Engineer: What surface does this antibody Fv cover on its target, a DNA-binding protein from Pseudomonadota?

The target is: MTSNSEALTPEQVKQNLRAQGKTLKQVALENNLEPSDVYKVMNGSRKGLYGKGHEIAVLLGLKAKPETVS

The starting design is: VH: QVQLQQPGTDLVKPGASVKLSCKASGYSITFYYAHWVKQRPGQGLEWIGNIRIVILYVNQNEKFKNKATLTVDKSSSTAYMHLSSLTSEDSAVYYCAISSTDELYWGQGTTLTVSS VL: DIVMTQSQKFMSTSVGDRVSVTCKASQNVNNAAAWYQQKPGQSPKALIYSASNRYSGVPDRFTGSGSGTDFTLTISDVQSEDLTEYFCEQDKRYPYTFGGGTKLEIK

Modelled complex:
């Protein structure tokens, strides 16, 4: 039960959160993240960031786990 | 080490609903999926679905889409599964499991009995 | 759904032997297969992920192998505590599905 392979699109994430009555800001704050960092990852303006940007993209489901990409 | 706490038993009447809980302790569940698995007596394992904990994104077995609803309360580190319109076929052990890339932890299971 | 088939429901073995439990997927799952051990009245215990990787704390007498559709769990130097039930699983595609199980019994 560890091989979840498929990355979500930003639209899938936003649509799901809206259906649950949640915002990206709420998700960021609930996870001790700066909302602006989350917004930048969601719109693609921060790519290839090591550590923080990559971590946020994985948290948001926008990046597959390393074994599914390789 | 990481522990998943589930109530040991629950007894309910047909047509009722139940909310099963799975409390995680000993770590942050930030990068994890919470899974639910059904096992009827003498039977194999059946995957009900999972929820991506940070974004609350649910992936569910089509078989259970009208039976089970998966949620997480992050403040209490607790995953929940709500089962509706209970019948005798819902009598089973229900396991939670929490996973990451290379980690997987199982709860001890809740034995649900639906008795007329 | 991807069907995981364990064709042997029961297998007989002896302490100290080498035994192999097999599992076949109804379609290609690459290396997305896992193995679990379950003792009576207990929750499953995770043994193998991604076909061949042991979880932390799993004894090295447990070896996973295979890819695509054919997967094997091999137990070398079988111990008495190993005489229980084993399940395979595919986790390539939702819904995740489990094999029917194989019970290892004393000969």
């Amino acid at each position: 039960m560890t091989s979840n392979s498929e990355a979500l699109t930003p639209e899938q994430v936003k649509q799901n959160l809206r259906a649950q009555g949640k915002t990206l800001k709420q998700v960021a704050l609930e996870n001790n993240l700066e909302p602006s960092d989350v917004y930048k990852v969601m719109n693609g303006s921060r790519k290839g960031l090591y550590g923080k940007g990559h971590e946020i993209a994985v948290l948001l489901g926008l990046k597959a786990k390393p074994e599914t990409v390789s | 080490q990481v522990q998943l706490q589930q109530p040991g038993t629950d007894l309910v009447k047909p047509g009722a609903s139940v909310k099963l809980s799975c409390k995680a302790s000993g770590y942050s569940i930030t990068f994890y999926y919470a899974h639910w698995v059904k096992q009827r007596p003498g039977q194999g394992l059946e995957w009900i679905g999972n929820i991506r904990i940070v974004i609350l994104y649910v992936n569910q077995n089509e078989k259970f889409k009208n039976k089970a609803t998966l949620t997480v309360d992050k403040s209490s580190s607790t995953a929940y599964m709500h089962l509706s319109s209970l019948t005798s076929e819902d009598s089973a052990v229900y396991y939670c499991a929490i996973s990451s890339t290379d980690e997987l932890y199982w709860g001890q299971g809740t034995t649900l009995t639906v008795s007329s | 759904d991807i069907v995981m088939t364990q064709s042997q429901k029961f297998m007989s073995t002896s302490v100290g032997d080498r035994v192999s439990v097999t599992c076949k997927a109804s379609q290609n799952v690459n290396n997305a297969a896992a193995w679990y051990q379950q003792k009576p009245g207990q929750s499953p215990k995770a043994l193998i992920y991604s076909a061949s990787n042991r979880y932390s704390g799993v004894p090295d007498r447990f070896t996973g192998s295979g890819s695509g559709t054919d997967f094997t769990l091999t137990i070398s130097d079988v111990q008495s505590e190993d005489l229980t039930e084993y399940f395979c699983e595919q986790d390539k595609r939702y819904p995740y599905t489990f094999g029917g199980g194989t019970k290892l019994e004393i000969k």

Analyst: It covers the target's N-terminal tail and a neighbouring helical patch. All structures and binding changes here are computed from modelled interfaces, not measured. H: and L: mark the binder's heavy and light chains, target residues have no prefix, and numbering runs sequentially along each chain.

Engineer: The first trial puts leucine in place of both H:Ile55 and H:Tyr57, and isoleucine in place of H:Ala97. What happens?

Analyst: It underperforms the starting baseline in silico. In CDR-H2, H:Ile55 originally rests against Val13 and Leu60, and H:Tyr57 against Leu8 and Asn16, while H:Ala97 in CDR-H3 grazes Met1. The variant cannot be placed reliably, and no mutation can be singled out.

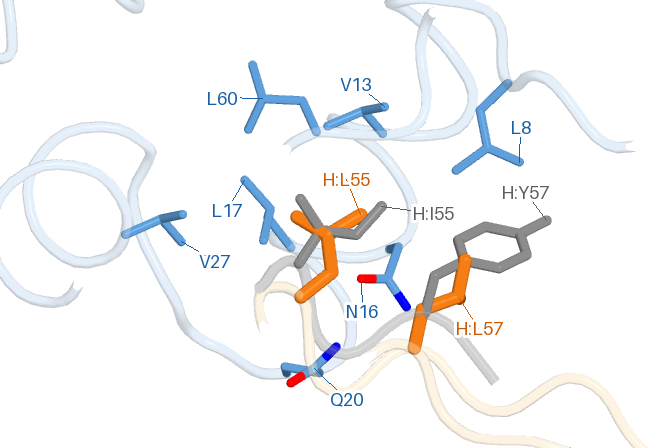
Leucines in place of H:Ile55 and H:Tyr57 near Leu8, Val13 and Leu60, with old side chains gray, new ones orange and target residues blue. Throughout, dashed lines are the polar contacts of just the one model drawn; the text goes by what most predictions agree on, which may be fewer bonds.

Engineer: And glutamate in place of H:His35?

Analyst: That is expected to hurt. This CDR-H1 histidine lies against Met1 and hydrogen-bonds to its backbone. Glutamate's position is uncertain, but it may be unable to fill both roles.

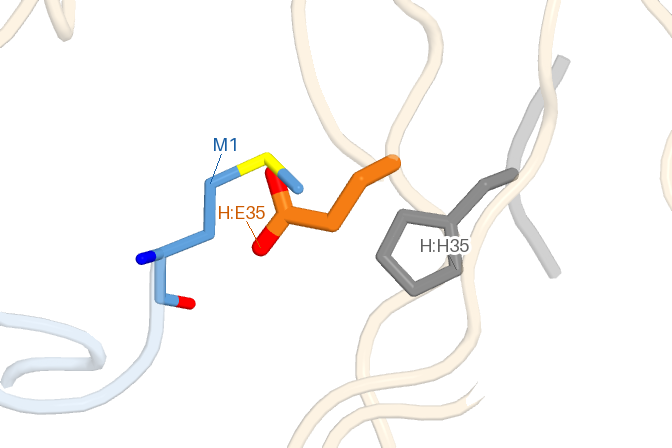
Glutamate in place of H:His35, beside Met1.

Engineer: Alanine in place of H:Leu56?

Analyst: Predicted affinity decreases. The CDR-H2 leucine leans on Lys22, and its backbone bonds to Gln20. No dependable structure emerges, though alanine is plausibly too short to reach the lysine.

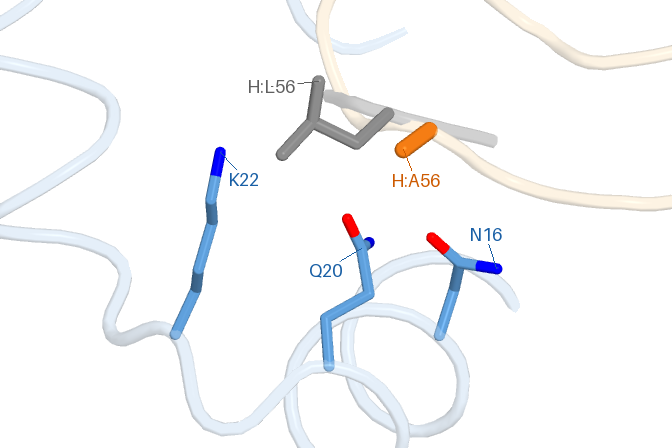
Alanine in place of H:Leu56, near Gln20 and Lys22.

Engineer: What about valine in place of L:Tyr96?

Analyst: It is predicted to be tolerated, with about the same affinity, so the baseline stays. This CDR-L3 position now only brushes Met1, and H:Trp47 loses its Met1 contact. New packing between L:Tyr55 and Thr2 may compensate.

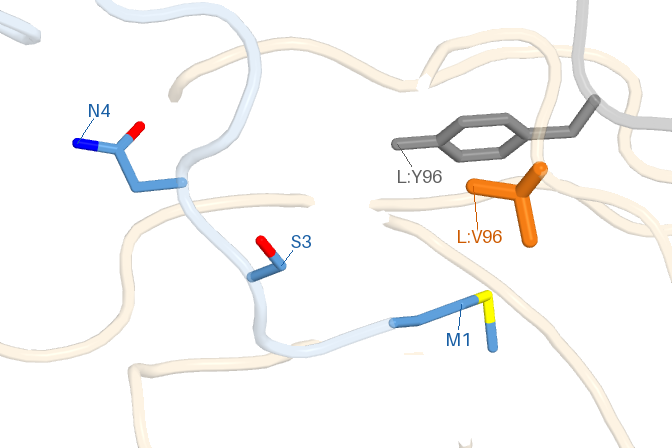
Valine in place of L:Tyr96, near Met1, Ser3 and Asn4.

Engineer: Asparagine in place of H:Ser99?

Analyst: That is expected to help, and it joins the baseline. The CDR-H3 serine hydrogen-bonds to the Met1 backbone, whereas asparagine only skims Met1, Thr2 and Lys65. These contacts do not explain the gain.

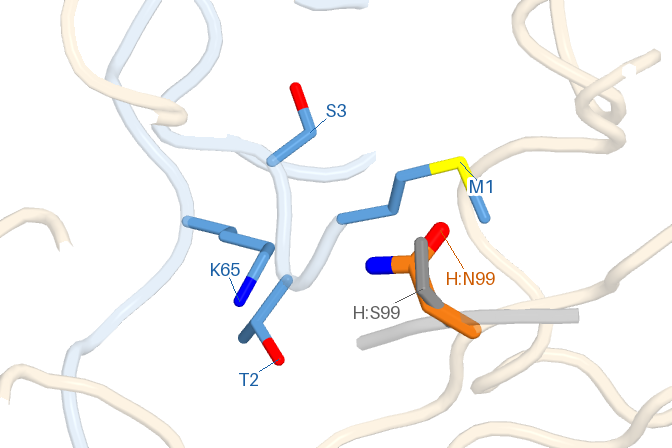
Asparagine in place of H:Ser99, near Met1, Thr2 and Lys65.

Engineer: How about glycine in place of H:Tyr32, tyrosine in place of H:Asn50 and phenylalanine in place of L:Tyr49?

Analyst: The combination is predicted to be very damaging. Glycine removes the CDR-H1 ring lying against Lys65. H:Asn50 in CDR-H2 has no lasting target contact, and framework L:Tyr49 hardly reaches Thr2 and Thr68. Without a trustworthy pose, lost packing, a looser loop and added bulk all remain possible causes.

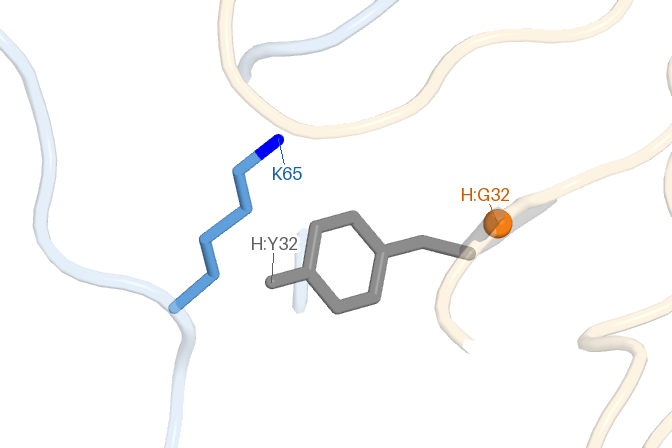
Glycine in place of H:Tyr32, beside Lys65.

Engineer: Tryptophan in place of H:Tyr33, with isoleucine in place of H:Val54?

Analyst: Predicted affinity decreases sharply. H:Tyr33 in CDR-H1 grazes Ser5, and H:Val54 in CDR-H2 nestles against Asn31 and Leu59. Both replacements are larger, so crowding is plausible, but the new arrangement is unresolved.

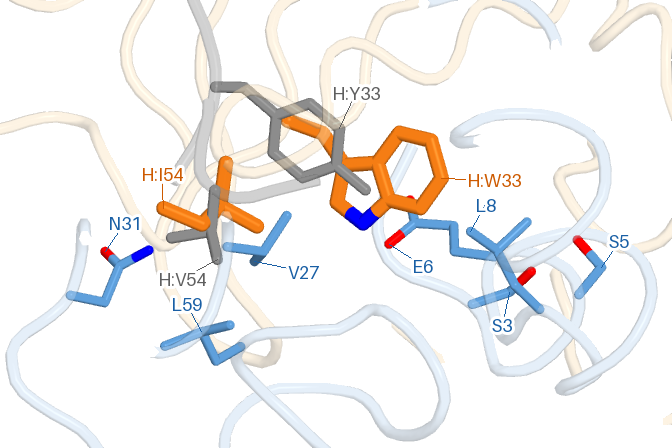
Tryptophan in place of H:Tyr33 and isoleucine in place of H:Val54, near Ser5, Asn31 and Leu59.

Engineer: Arginine in place of H:Tyr32, with phenylalanine in place of L:Tyr55?

Analyst: This pair far outperforms the baseline in silico, and both mutations carry forward. Where H:Tyr32 meets Lys65, arginine forms a salt bridge with Glu55 and lies along Val58, a setting suited to its charged tip and long stem. In CDR-L2, phenylalanine lacks the hydroxyl and trades a hydrogen bond to Thr2 for packing.

Nearby, H:Thr30 engages Asn31 and Leu59, and H:Arg52 swaps a bond to the Val58 backbone for one to Asn4, while CDR-H2 loses packing with Val13 and Lys22. The salt bridge is a tempting explanation, but the trial isolates neither mutation.

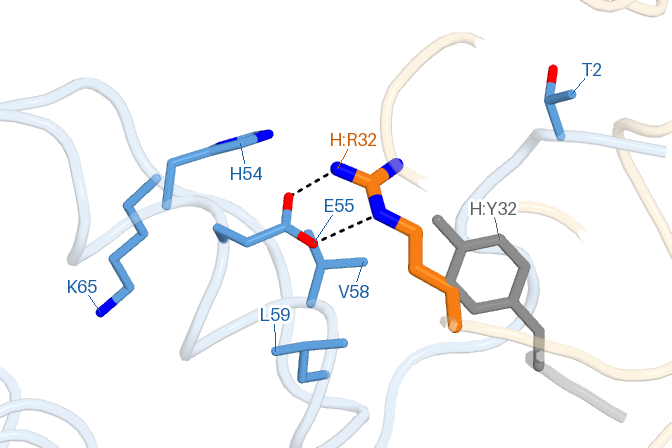
Arginine in place of H:Tyr32, near Glu55, Val58 and Lys65.

Engineer: Aspartate in place of L:Glu89?

Analyst: It is expected to hurt badly. Either acid in CDR-L3 bonds to the Met1 backbone, but the shorter one loses its packing there, as does H:Trp47, and other heavy-chain contacts rearrange. With charge unchanged, reach seems to matter.

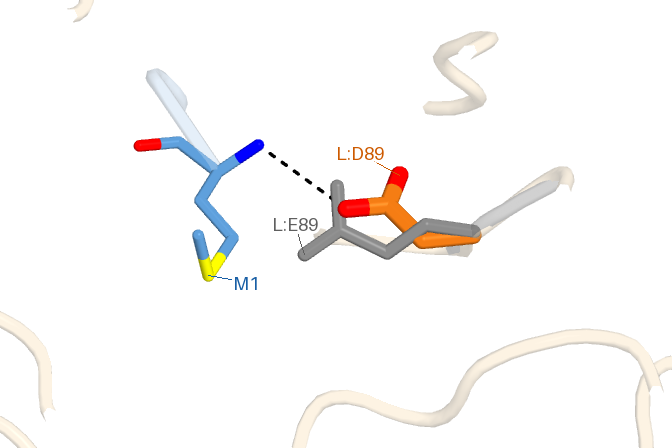
Aspartate in place of L:Glu89 beside Met1, with the old binder laid onto the new pose.

Engineer: Tyrosine in place of H:Arg52, and histidine in place of H:Tyr57?

Analyst: Together they underperform heavily in silico. The CDR-H2 arginine bonds to Asn4 and the backbones of Ser5 and Glu6, whereas tyrosine engages Leu59. Histidine keeps the Leu8 and Asn16 contacts and adds a bond to Asn16, but CDR-H1 loses contacts with Asn31, Val58 and Leu59. Releasing the tail may contribute, though the effects cannot be separated.

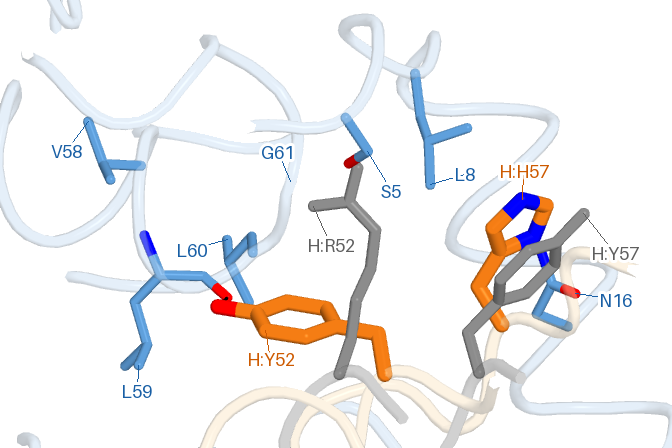
Tyrosine in place of H:Arg52 and histidine in place of H:Tyr57, near Ser5, Leu8, Asn16 and Leu59.

Engineer: What about serine in place of H:Arg32, with phenylalanine in place of L:Tyr94?

Analyst: Predicted affinity decreases steeply. No reliable pose results, but small, neutral serine cannot reproduce the Glu55 salt bridge. L:Tyr94 in CDR-L3 lies against Ser5 and Glu6 and bonds to Glu6 through its backbone, which phenylalanine could also do. That makes serine the likelier, though unproven, cause.

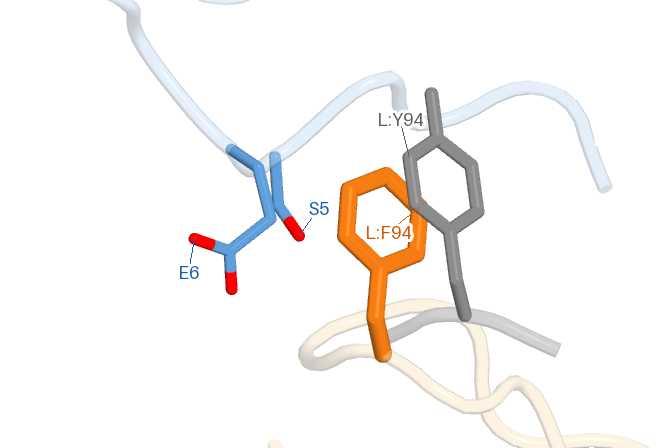
Phenylalanine in place of L:Tyr94, near Ser5 and Glu6.

Engineer: Phenylalanine in place of H:Ile55?

Analyst: That is predicted to be severely damaging. Isoleucine fits against Leu17 and Leu60 while its backbone bonds to Asn16 and Gln20. The variant's placement is unclear, as with the earlier combination containing leucine here, suggesting that shape matters beyond hydrophobicity.

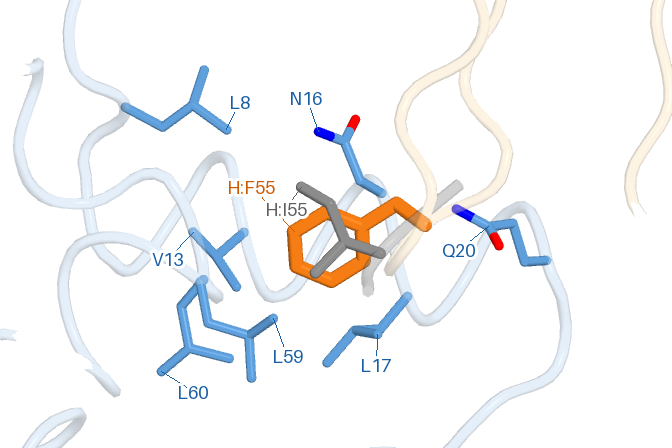
Phenylalanine in place of H:Ile55, near Asn16, Leu17, Gln20 and Leu60.

Engineer: Leucine in place of H:Tyr57, by itself?

Analyst: It underperforms by a wide margin in silico. Leucine still meets Leu8 and Asn16, but H:Thr30 gives up Asn31 and Leu59 to H:Tyr27 and H:Ile29, and H:Tyr33 loses its bond to Asn4. Tyrosine's broad ring may hold the wider interface in register.

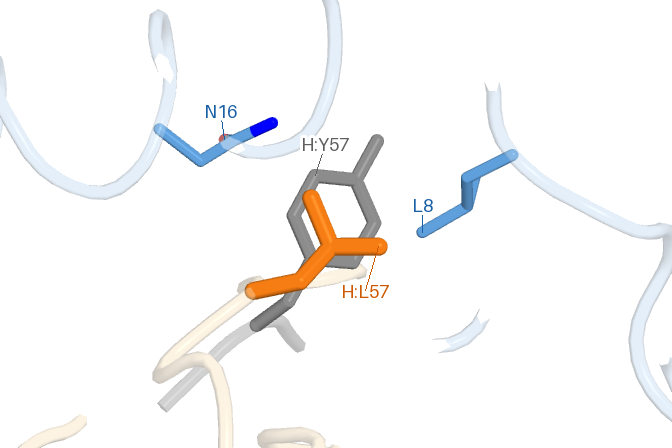
Leucine in place of H:Tyr57, near Leu8 and Asn16.

Engineer: And leucine in place of H:Tyr57 together with threonine in place of H:Asp102?

Analyst: This is also expected to hurt greatly. Leucine keeps the same partners, while H:Thr30 again disengages and H:Arg32 leaves Val58. In CDR-H3, threonine merely brushes Val69 where aspartate has no stable contact, apparently too little to compensate.

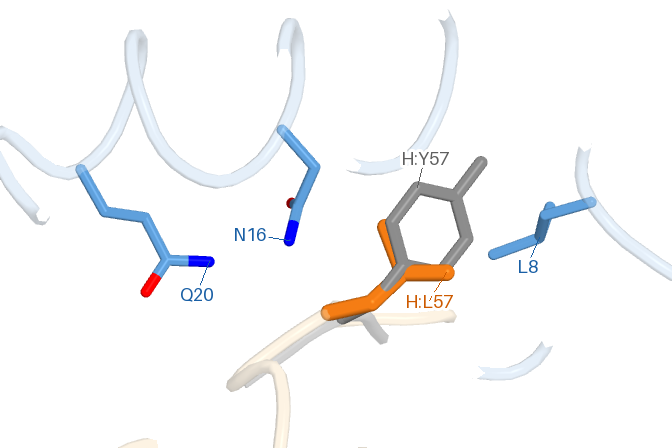
Leucine in place of H:Tyr57, near Leu8, Asn16 and Gln20.

Engineer: Histidine in place of L:Phe55, with aspartate in place of L:Arg93?

Analyst: A large decrease in predicted affinity follows. The smaller, more polar histidine scarcely reaches Thr2, and the charge reversal in CDR-L3 removes faint contacts with Ser5 and Glu6. CDR-H1 contacts shift too. Poorer packing or repulsion from Glu6 could be responsible.

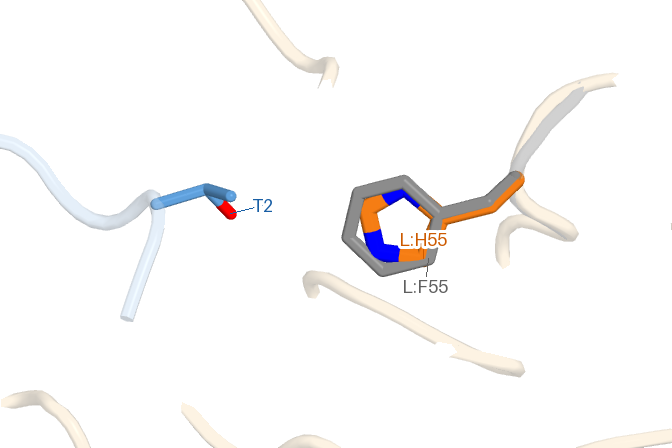
Histidine in place of L:Phe55 beside Thr2, with the old binder laid onto the new pose.

Engineer: Phenylalanine in place of H:Tyr33, glutamate in place of H:Leu56 and tyrosine in place of L:Ala32?

Analyst: The set is predicted to be advantageous and becomes the baseline. Glutamate turns a glancing contact with Lys22 into a salt bridge, albeit near the like-charged Glu30. In CDR-L1, tyrosine covers Ser3 and Ser5 where alanine hardly reaches Ser3. Phenylalanine forfeits a hydrogen bond to Asn4, and some other tail contacts lapse. The new charge pairing and packing may outweigh those losses, but no mutation earns separate credit.

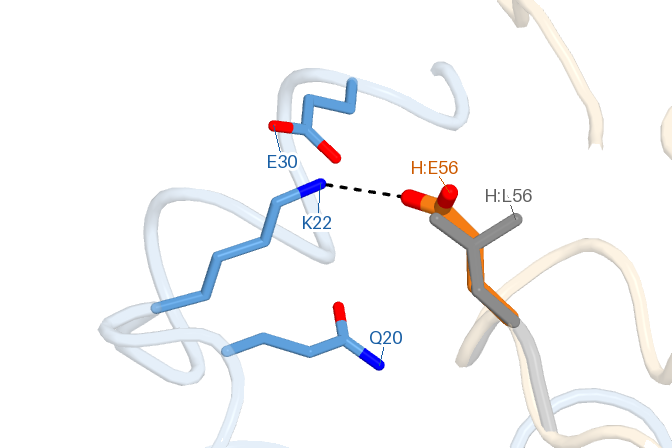
Glutamate in place of H:Leu56, near Gln20, Lys22 and Glu30.

Engineer: Which design is best overall?

Analyst: That one, which far outperforms the start in silico and has a confidently modelled interface. It carries H:Arg32, H:Phe33, H:Glu56, H:Asn99, L:Tyr32 and L:Phe55.

Its sequence is: VH: QVQLQQPGTDLVKPGASVKLSCKASGYSITFRFAHWVKQRPGQGLEWIGNIRIVIEYVNQNEKFKNKATLTVDKSSSTAYMHLSSLTSEDSAVYYCAINSTDELYWGQGTTLTVSS VL: DIVMTQSQKFMSTSVGDRVSVTCKASQNVNNYAAWYQQKPGQSPKALIYSASNRFSGVPDRFTGSGSGTDFTLTISDVQSEDLTEYFCEQDKRYPYTFGGGTKLEIK

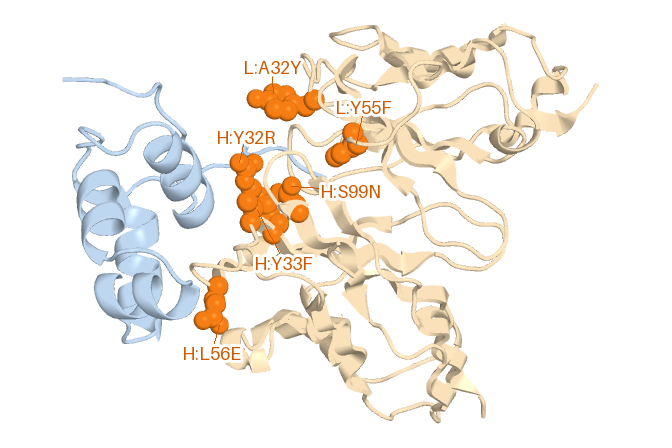
The whole final complex, with the target pale blue, the binder pale orange and side chains that differ from the start as orange spheres.

Engineer: What does this target want from a binder?

Analyst: The predictions favor enclosing Met1 between the chains, with hydrophobic walls such as H:Trp47 and H:Trp106 and hydrogen bonds from H:His35 and the long acid L:Glu89. Along the tail, they favor the polar partners L:Asp91 and H:Arg52, with H:Asn99 beside Thr2. On the helical patch, they favor branched H:Ile55 and aromatic H:Tyr57.

Combined mutations also support complementary charges, H:Arg32 facing Glu55 and H:Glu56 facing Lys22, and the rings of L:Phe55 and L:Tyr32 against the tail. L:Tyr96 appears more forgiving. The changes predicted to be worth avoiding are an acid at H:35, a shorter acid at L:89, a bulky ring at H:55, a tiny side chain at H:56 and leucine at H:57.